Side-chain swaps in a nanobody against YjcE

The target was the Na(+)/H(+) exchanger YjcE from Escherichia coli, possibly a single domain of it.

Target sequence: MWAFSAITGQKEEEAADLFMAKMAILSVQKTEQRLLRTSTENLDNELIMETGARVIGYMRRSEDDMSENDNSYICSGAKLERTFNLAALNARRAAIYQMRARQEVSDETLAKIVSELDVLETLIMDSR

Starting nanobody, numbered sequentially rather than by an antibody scheme: DVQLVESGGGSVQAGGSLRLSCAASGRTSSISVMAWFRQAPGKEREFVVAIRWSSGSTSYADSVKGRFTISVDNAKDTVYLQMNSLKPEDTAVYYCAAIAGRGRGGRHTLYWGLGTQVTVSS

Predicted structure:
């Protein structure tokens, strides 16, 4: 019968988190490949790969692995890390709108997540 | 979940000072960033300052640099905003925000306080 109402809100966010993370990882991988393809300096390539791997690593962690310090990278002042974080954020935004268009999340869930992404974008842009 | 309670708002003459507090409660161990935003009547909400919880690293909006100072008391899960040399353009509702990780896919959850009014008279 109807036992799903309270459960669907929590399941919506869990599904959104996973899909957003998947799309964000793909976006960071694409950005890394683009930067490597256009790089002309040897030291830039190692930094690009290290930074990309670090950003992807944070997105692959389970909720049980999160520590307080893991969240501090959102406010990194490093220009390269900021580039990857923006790529990830933009992909998450596109992903949640896609889920809403497919009616996989409610308007309330969309509004909550988009508000969070907007603040995170502000923090990324203003962390110098 | 995280709850945020602001205090310290009020009215002051231009050139004066106020100190805002934001106390966090609930699952505060997941908080990574605390920030202040403000919204003046008829304007969009704007960033004021953020502080990384663990490192103490800060980022200030240009309009408040040198006048505002953010600090954190980790033992009390409280952030403070010291506002000096206040100007009429600082008049706004000041909102505390907390960014907390939920873990899944590195997603961060945003929590807002209800806001505290700051009024600066010329």
């Amino acid at each position: 019968m109807w036992a799903f109402s309270a459960i669907t809100g929590q399941k919506e966010e869990e599904a959104a988190d996973l899909f957003m993370a998947k799309m964000a990882i793909l976006s960071v991988q694409k950005t890394e490949q683009r930067l490597l393809r256009t790089s002309t300096e040897n030291l830039d390539n190692e930094l690009i790969m290290e930074t990309g791997a670090r950003v992807i690593g944070y997105m692959r962690r389970s909720e049980d692995d999160m520590s307080e310090n893991d969240n501090s990278y959102i406010c990194s002042g490093a220009k390269l890390e900021r580039t990857f974080n923006l790529a990830a954020l933009n992909a998450r935004r596109a992903a949640i709108y896609q889920m809403r268009a497919r009616q996989e999340v409610s308007d309330e869930t969309l509004a909550k997540i988009v508000s969070e992404l907007d603040v995170l974008e502000t923090l990324i842009m203003d962390s110098r | 979940d995280v709850q945020l309670v602001e205090s310290g708002g009020g009215s002051v003459q231009a050139g004066g000072s106020l100190r805002l507090s934001c106390a966090a409660s609930g699952r505060t161990s997941s908080i990574s960033v605390m920030a202040w935003f403000r919204q003046a009547p008829g304007k969009e909400r704007e960033f004021v300052v953020a502080i990384r919880w663990s490192s103490g690293s800060t980022s200030y909006a240009d309009s408040v640099k040198g006048r505002f100072t953010i600090s954190v008391d980790n033992a009390k899960d409280t952030v403070y905003l010291q506002m000096n040399s206040l100007k009429p353009e600082d008049t706004a509702v000041y909102y505390c925000a907390a960014i907390a990780g939920r873990g899944r896919g590195g997603r961060h959850t945003l929590y807002w306080g209800l806001g505290t009014q700051v009024t600066v008279s010329s």

All complexes were computed, and every effect on binding was judged from those predictions, not measured.

Step 1 was Ser30→Arg in the binder's CDR1, where the backbone had hydrogen-bonded to target Asn71. The binder bearing this swap was predicted to perform like the starting design, which remained the baseline. Arg30 kept that bond and reached target Glu63, hydrogen-bonding to its backbone, while binder Arg104 lost packing against target Asp17. The gain and loss may have offset each other.

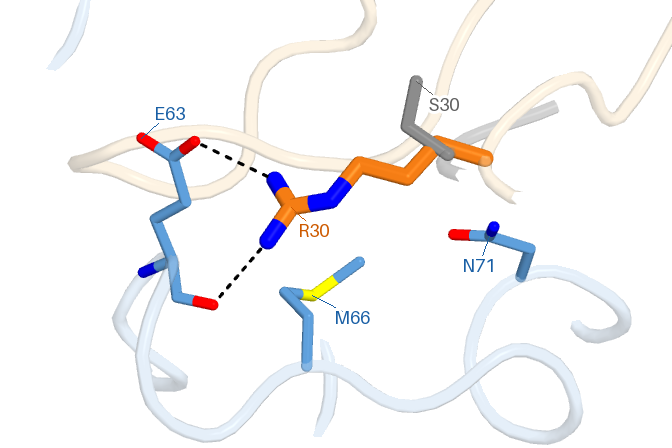
Ser30→Arg near target Glu63, Met66 and Asn71, with the old side chain gray, the new one orange and target residues blue. Only one of the repeated predictions is pictured each time, with dashes for its possible hydrogen bonds; the text counts only contacts that most of the models share.

Step 2 made Gly106→Phe + His108→Ile in CDR3. Gly106 had grazed target Tyr58, Met59 and Arg92, and His108 had rested against Asn71, Ile74 and Leu120. With both swaps in place, the binder appeared in the model to match the baseline, and neither was kept. Phe106 settled among target Met59, Tyr73, Asn85, Ala88, Arg92 and Leu120, while Ile108 turned to Glu116 and Val119. Binder Ile99, Arg104 and Gly105 each lost contact, so the loop seemed to have traded one fit for another.

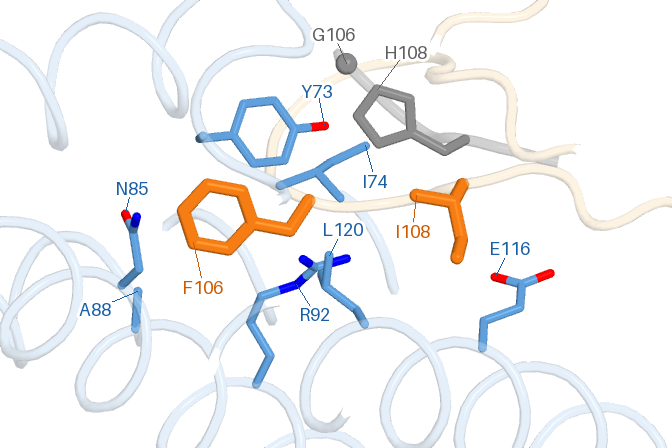
Gly106→Phe + His108→Ile, with the old binder laid onto the new pose, near target Tyr73, Ile74, Arg92, Glu116 and Leu120.

Step 3 was Arg52→Asp in CDR2. The arginine had leaned on target Cys75 and hydrogen-bonded to its backbone. What this charge reversal did to predicted binding was essentially nothing, and it was set aside. Asp52 only brushed target Ser72 and Cys75, and binder Ser32 gained contact with Ser72. The arginine's bond was apparently dispensable.

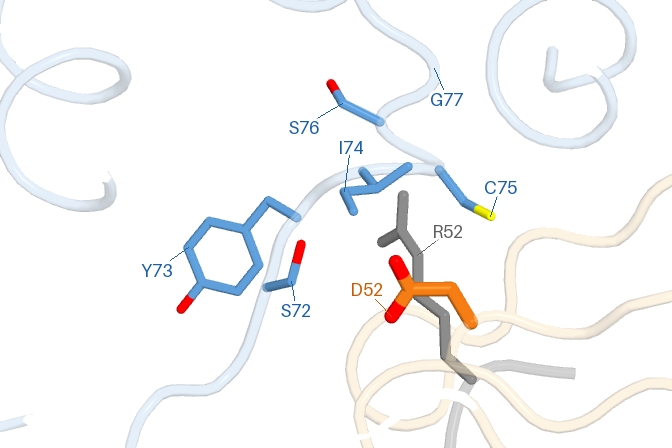
Arg52→Asp beside target Ser72, Ile74 and Cys75.

Step 4 was Gly103→Asn, at a CDR3 position that had skimmed target Arg61, Ser62, Glu63 and Met66. Following the swap, the binder was expected to hold the target about as tightly as the baseline, so glycine stayed. Asn103 lay against target Met66, but binder Arg104 lost packing with target Asp17. There seemed to be room for a side chain here, without much reward.

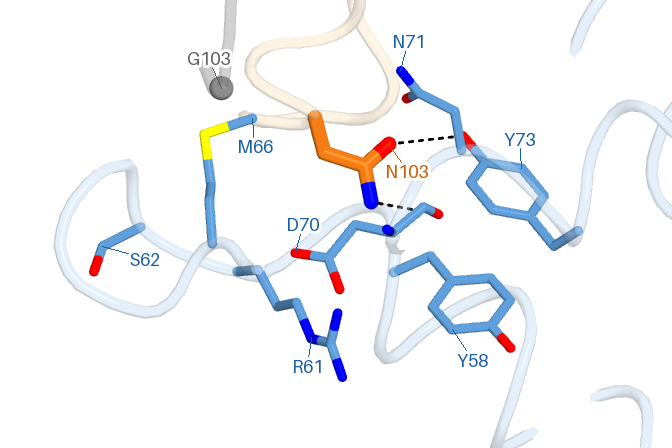
Gly103→Asn near target Arg61, Ser62 and Met66.

Step 5 was Val33→Asn in CDR1, replacing a side chain that had sat against target Leu123. Computed binding came out about equal to the baseline, which was retained. Asn33 touched target Cys75 instead. Binder Arg104 gained target Leu18, and binder Ile99 lost target Leu120. Tolerance of a polar amide suggested that the valine's hydrophobic contact contributed little.

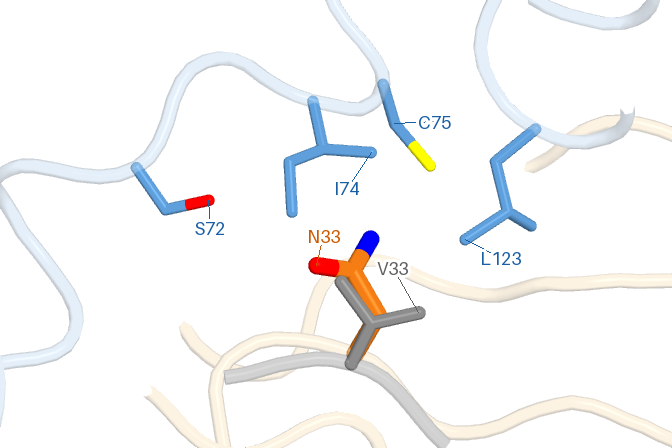
Val33→Asn near target Ile74, Cys75 and Leu123.

Step 6 considered Ser59→Thr in CDR2, where the serine had hydrogen-bonded to the backbone of target Asp126. Predicted affinity was neither raised nor lowered, and the swap was dropped. Thr59 rested against Asp126 without the bond, probably exchanging one modest contact for another.

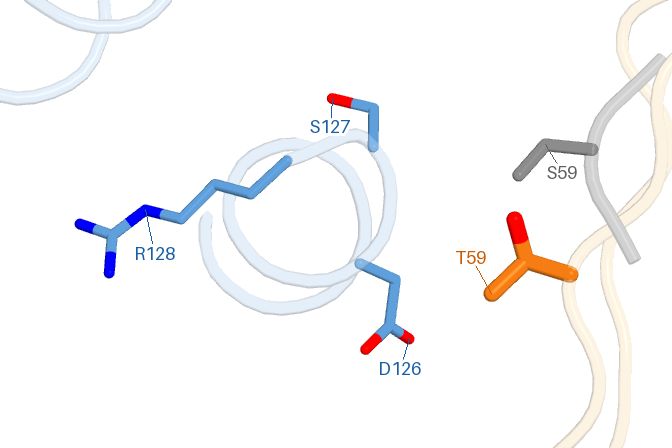
Ser59→Thr beside target Asp126, Ser127 and Arg128.

Step 7 was Ser59→Trp, again replacing the serine bonded to target Asp126. The binder bearing it outperformed the baseline in the prediction and became the new baseline. Trp59 spread across target Cys75, Leu123, Asp126 and Ser127, and binder Gly105 gained a backbone-to-backbone hydrogen bond with target Arg61. The broad indole ring likely helped by covering a partly hydrophobic patch that serine and threonine were too small to span.

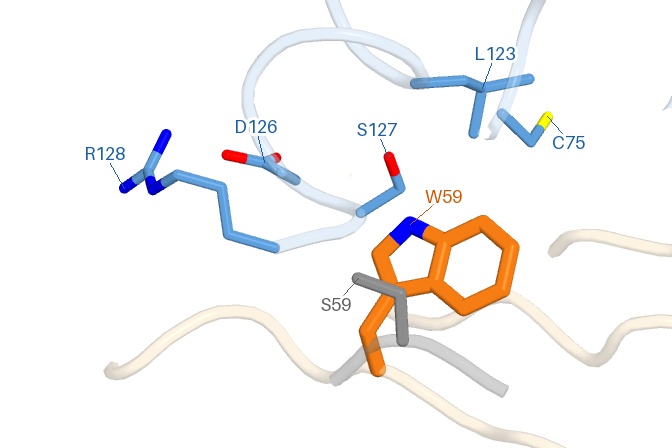
Ser59→Trp with target Cys75, Leu123, Asp126 and Ser127.

Step 8 was Gly106→Glu in CDR3. The glycine had made only glancing contact with target Tyr58, Met59, Arg61 and Arg92. With glutamate in place, the binder was predicted to fall far below the baseline, and the swap was discarded. No reliable pose emerged, so no contacts could be read. A charge near target Met59 or Asp17 may have been costly, as may the loss of glycine's flexibility, though phenylalanine had been accommodated alongside Ile108.

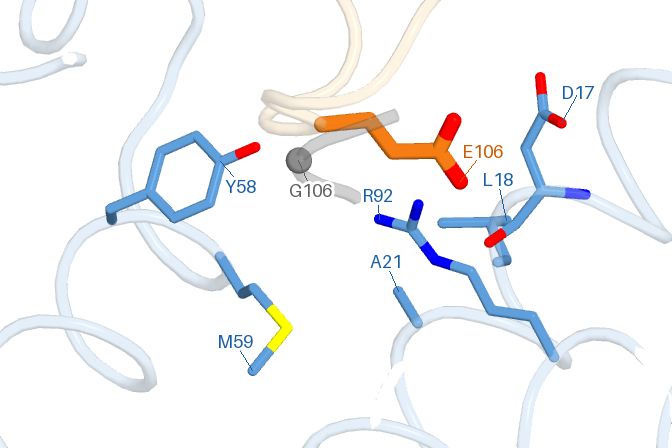
Gly106→Glu near target Asp17, Tyr58, Met59 and Arg92.

Step 9 was Arg107→Ile in CDR3. The arginine had formed salt bridges with target Glu13, Asp17 and Glu116 and touched Ile113, while lying close to the like charge of Lys112. The swap reduced predicted binding and was not kept. The pose shifted, putting Ile107 against target Ala21, Met59 and Arg92. Binder Arg104 lost its bridge to target Asp17 and Phe47 lost Asp126, although binder Arg27 gained a bridge to target Glu63 and Leu110 reached Leu120. A branched hydrocarbon was probably ill suited to such polar, acidic surroundings.

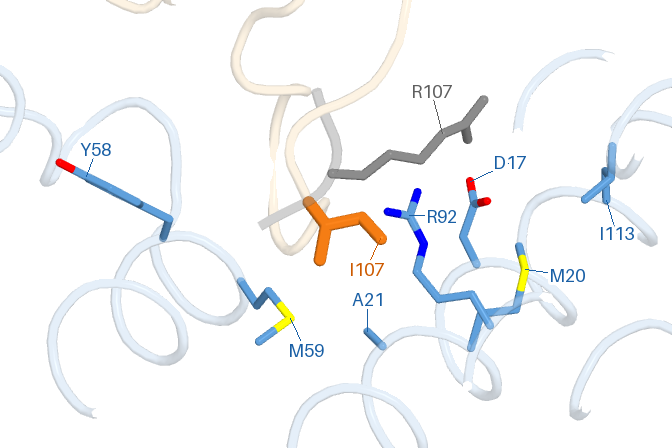
Arg107→Ile near target Asp17, Ala21, Met59, Arg92 and Ile113.

Step 10 was Gly106→Tyr, at the glycine lying loosely by target Tyr58, Met59, Arg61 and Arg92. Following this swap, the binder was expected to bind far less tightly, so the baseline stood. Again the model could not place the binder with confidence. Size alone was an incomplete explanation, given the phenylalanine of step 2. That variant had lacked the hydroxyl, carried Ile108 and predated Trp59, and any of these differences could have mattered.

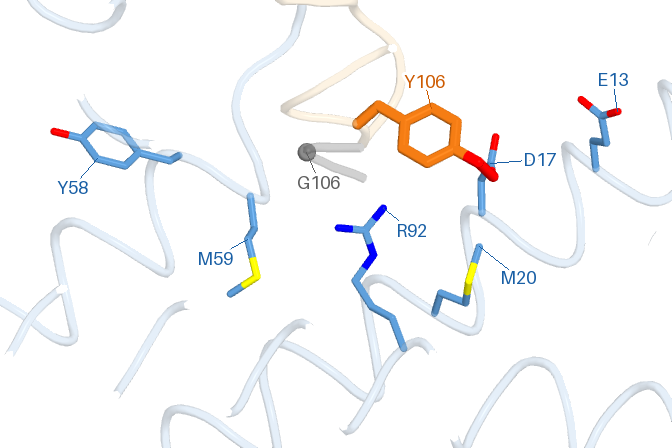
Gly106→Tyr near target Asp17, Met20, Tyr58, Met59 and Arg92.

Step 11 was Ser54→Gln, at a CDR2 position without consistent target contact. Modelled binding came out stronger than for the baseline, and Gln54 was carried forward with Trp59. The glutamine made no consistent contact either, and the only gain was distant, between binder Leu110 and target Leu120. The contacts did not explain the improvement.

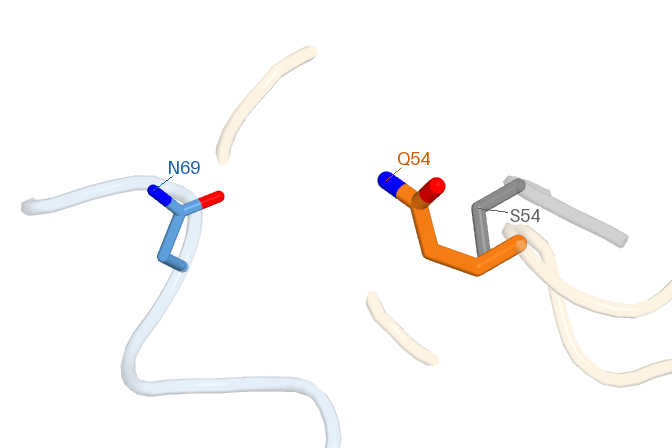
Ser54→Gln with target Asn69.

Step 12 considered Trp59→Thr. The tryptophan had covered target Cys75, Leu123, Asp126 and Ser127 and hydrogen-bonded to the backbone of Leu123. Predicted affinity was sharply lowered, and tryptophan stayed. Thr59 reached only Asp126. Elsewhere, binder Val33 lost target Cys75, Leu110 lost Leu120, and Gly106 lost a backbone bond to Tyr58. Together with steps 6 and 7, this suggested that the large ring both filled its own patch and steadied the wider interface.

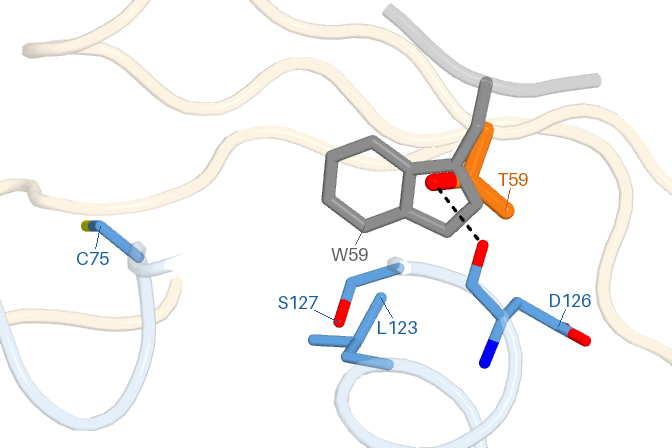
Trp59→Thr with target Cys75, Leu123, Asp126 and Ser127.

Step 13 made Ser32→Thr + Leu110→Val. In CDR1, Ser32 had only brushed target Asn71 and Ser72, while in CDR3, Leu110 had lain against Glu116, Val119 and Leu120. The binder bearing both was predicted to outperform the baseline and replaced it. Thr32 rested on Asn71 and made a backbone hydrogen bond to it, and Val110 kept Glu116 and Val119 but gave up Leu120. Binder Arg27, Arg104 and Gly105 lost contacts along the target loop from Arg61 to Met66. The beta-branched residues may have seated their loops better, but neither swap could be credited alone.

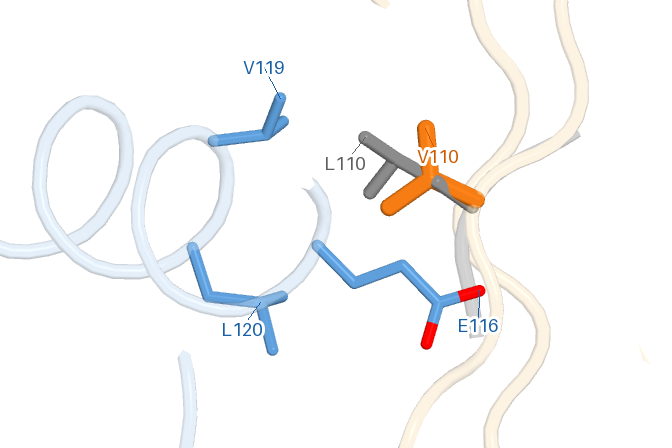
Leu110→Val beside target Glu116, Val119 and Leu120.

Step 14 made Ser30→Arg + Gly105→Leu. Ser30 in CDR1 by then had no stable contact, and the backbone of Gly105 in CDR3 had bonded to target Arg92. With these in place, the binder appeared to match the baseline computationally, and neither was adopted. Arg30 bridged to target Asp64 and touched Met66. Leu105 kept the Arg92 bond, met target Asp17, Leu18 and Arg61, and bonded to the Arg61 backbone. Binder Thr32 and Arg102 also gained contacts, but Arg104 and Arg107 lost packing against target Asp17 and Ile113 respectively, perhaps cancelling the gains.

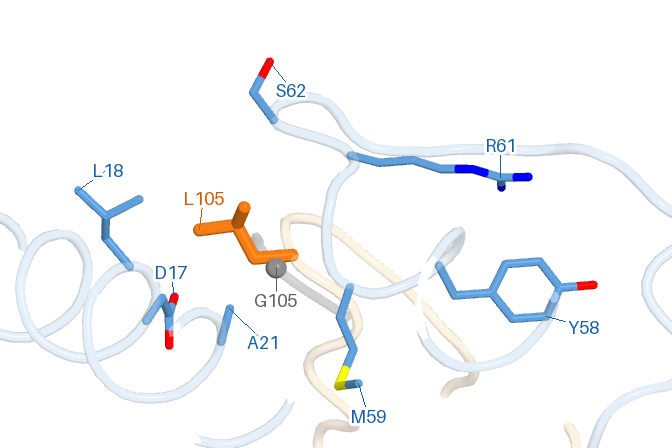
Gly105→Leu near target Asp17, Leu18 and Arg61.

Step 15 made Ser30→Arg + Arg104→Thr. Ser30 had been free of lasting contacts, whereas Arg104 in CDR3 had touched target Glu14 and formed salt bridges with Asp17 and Glu63. The pair did essentially nothing to predicted binding and was left out. Thr104 touched only target Leu18, but Arg30 took over the Glu63 bridge. Binder Arg102 bridged to target Glu13, and Gly105 regained its bond to Arg61. Other arginines seemed able to cover for the missing one.

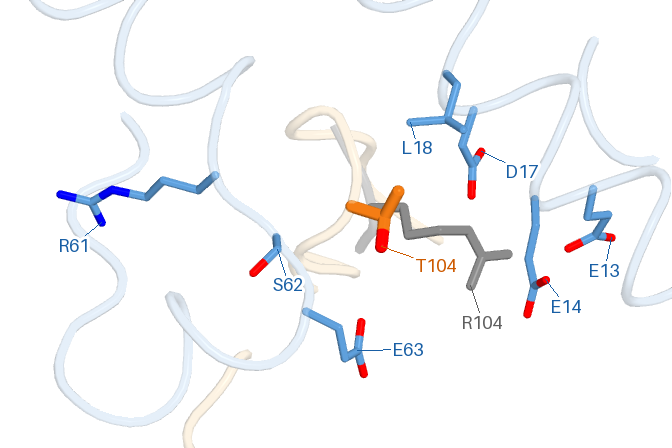
Arg104→Thr near target Glu14, Asp17, Leu18 and Glu63.

Step 16 was His108→Tyr in CDR3. The histidine had nestled among target Tyr58, Tyr73, Ile74 and Leu120, hydrogen-bonding to Tyr73. Following the swap, the binder was expected to bind as tightly as the baseline, which went unchanged. Tyr108 kept only Ile74 and Leu120. Binder Arg102 picked up target Tyr58 and a bridge to Asp70, and binder Ser30 reached target Met66. As in step 2, histidine's particular contacts appeared replaceable.

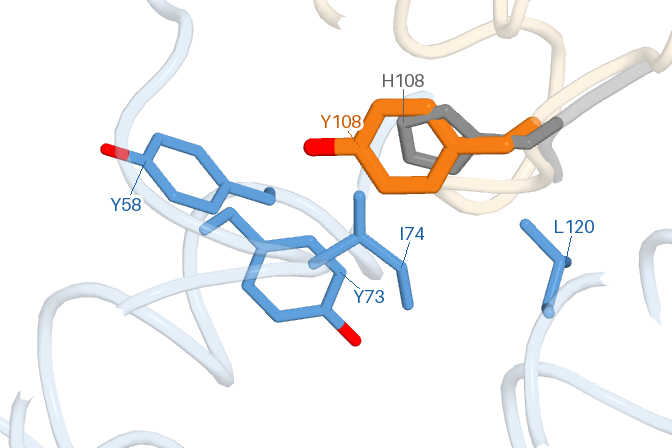
His108→Tyr among target Tyr58, Tyr73, Ile74 and Leu120.

Step 17 made Thr32→Ser + Gly101→Asn. Thr32 in CDR1 had touched and bonded to target Asn71, and Gly101 in CDR3 had grazed Tyr58. Computed binding came out about equal to the baseline, and both swaps were dropped. Ser32 still touched Asn71 without the bond, Asn101 met target Met66, and binder Arg104 lost its bridge to target Asp17. Threonine therefore did not look essential, though Asn101 could have masked a loss.

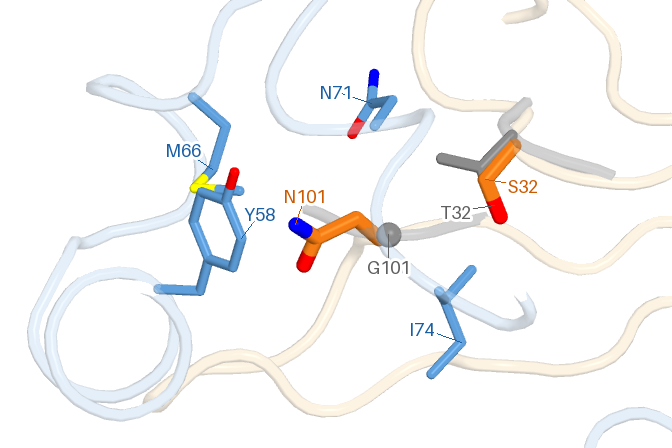
Thr32→Ser + Gly101→Asn near target Tyr58, Met66, Asn71 and Ile74.

Step 18 considered Arg107→Gln, replacing the CDR3 arginine that had bridged target Glu13, Asp17 and Glu116 and lain by Lys112 and Ile113. Predicted affinity was neither raised nor lowered, so arginine remained. Gln107 lay against target Asp17 and Arg92, while binder Arg102 bridged to target Glu13 and Val33 gained Ile74. Binder Phe37, Arg52 and Ile99 each lost a contact. Set beside isoleucine, glutamine suggested that polarity mattered more here than charge, at least with another arginine available, although the baselines differed.

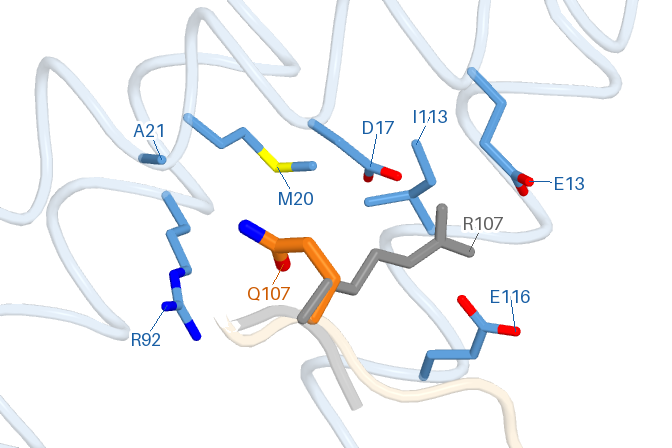
Arg107→Gln near target Glu13, Asp17, Arg92 and Glu116.

The best design was the baseline from step 13, carrying Ser32→Thr + Ser54→Gln + Ser59→Trp + Leu110→Val. It was predicted to bind far better than the start, with moderate confidence in the modelled interface.

Final sequence: DVQLVESGGGSVQAGGSLRLSCAASGRTSSITVMAWFRQAPGKEREFVVAIRWQSGSTWYADSVKGRFTISVDNAKDTVYLQMNSLKPEDTAVYYCAAIAGRGRGGRHTVYWGLGTQVTVSS

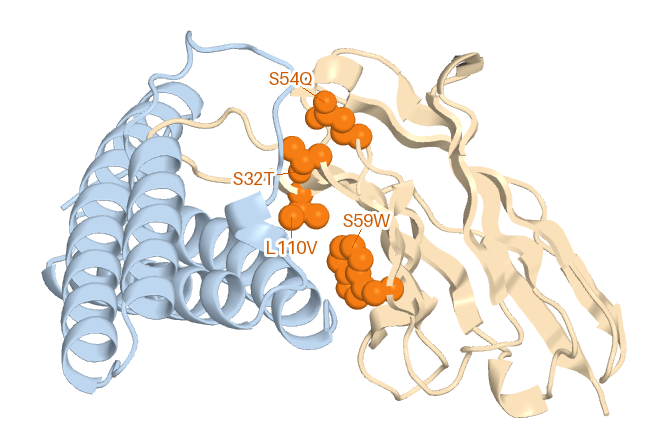
The final complex, with the target pale blue, the binder pale orange and the side chains that differ from the start as orange spheres.

The predictions most clearly favored a large aromatic, tryptophan, at binder position 59, spanning target Cys75, Leu123, Asp126 and Ser127. Beside it, hydrophobic binder residues Phe37, Phe47, Ile99, Val110 and Trp112 covered the target helix bearing Val119, Leu120, Thr122 and Leu123, though only position 110 was varied. The acidic patch of target Glu13, Asp17 and Glu116 favored arginine or the polar glutamine at binder position 107, with arginines nearby in CDR3 apparently sharing the work. Gln54 was favored for unclear reasons, and Thr32 and Val110 as a pair. Extra contacts with the target loop around Glu63 and Met66 brought no net gain, and binder positions 33, 52, 103 and 108 tolerated the swaps tried. The predictions argued against a small residue at 59, isoleucine at 107, and glutamate or tyrosine at 106, where glycine was the safest choice.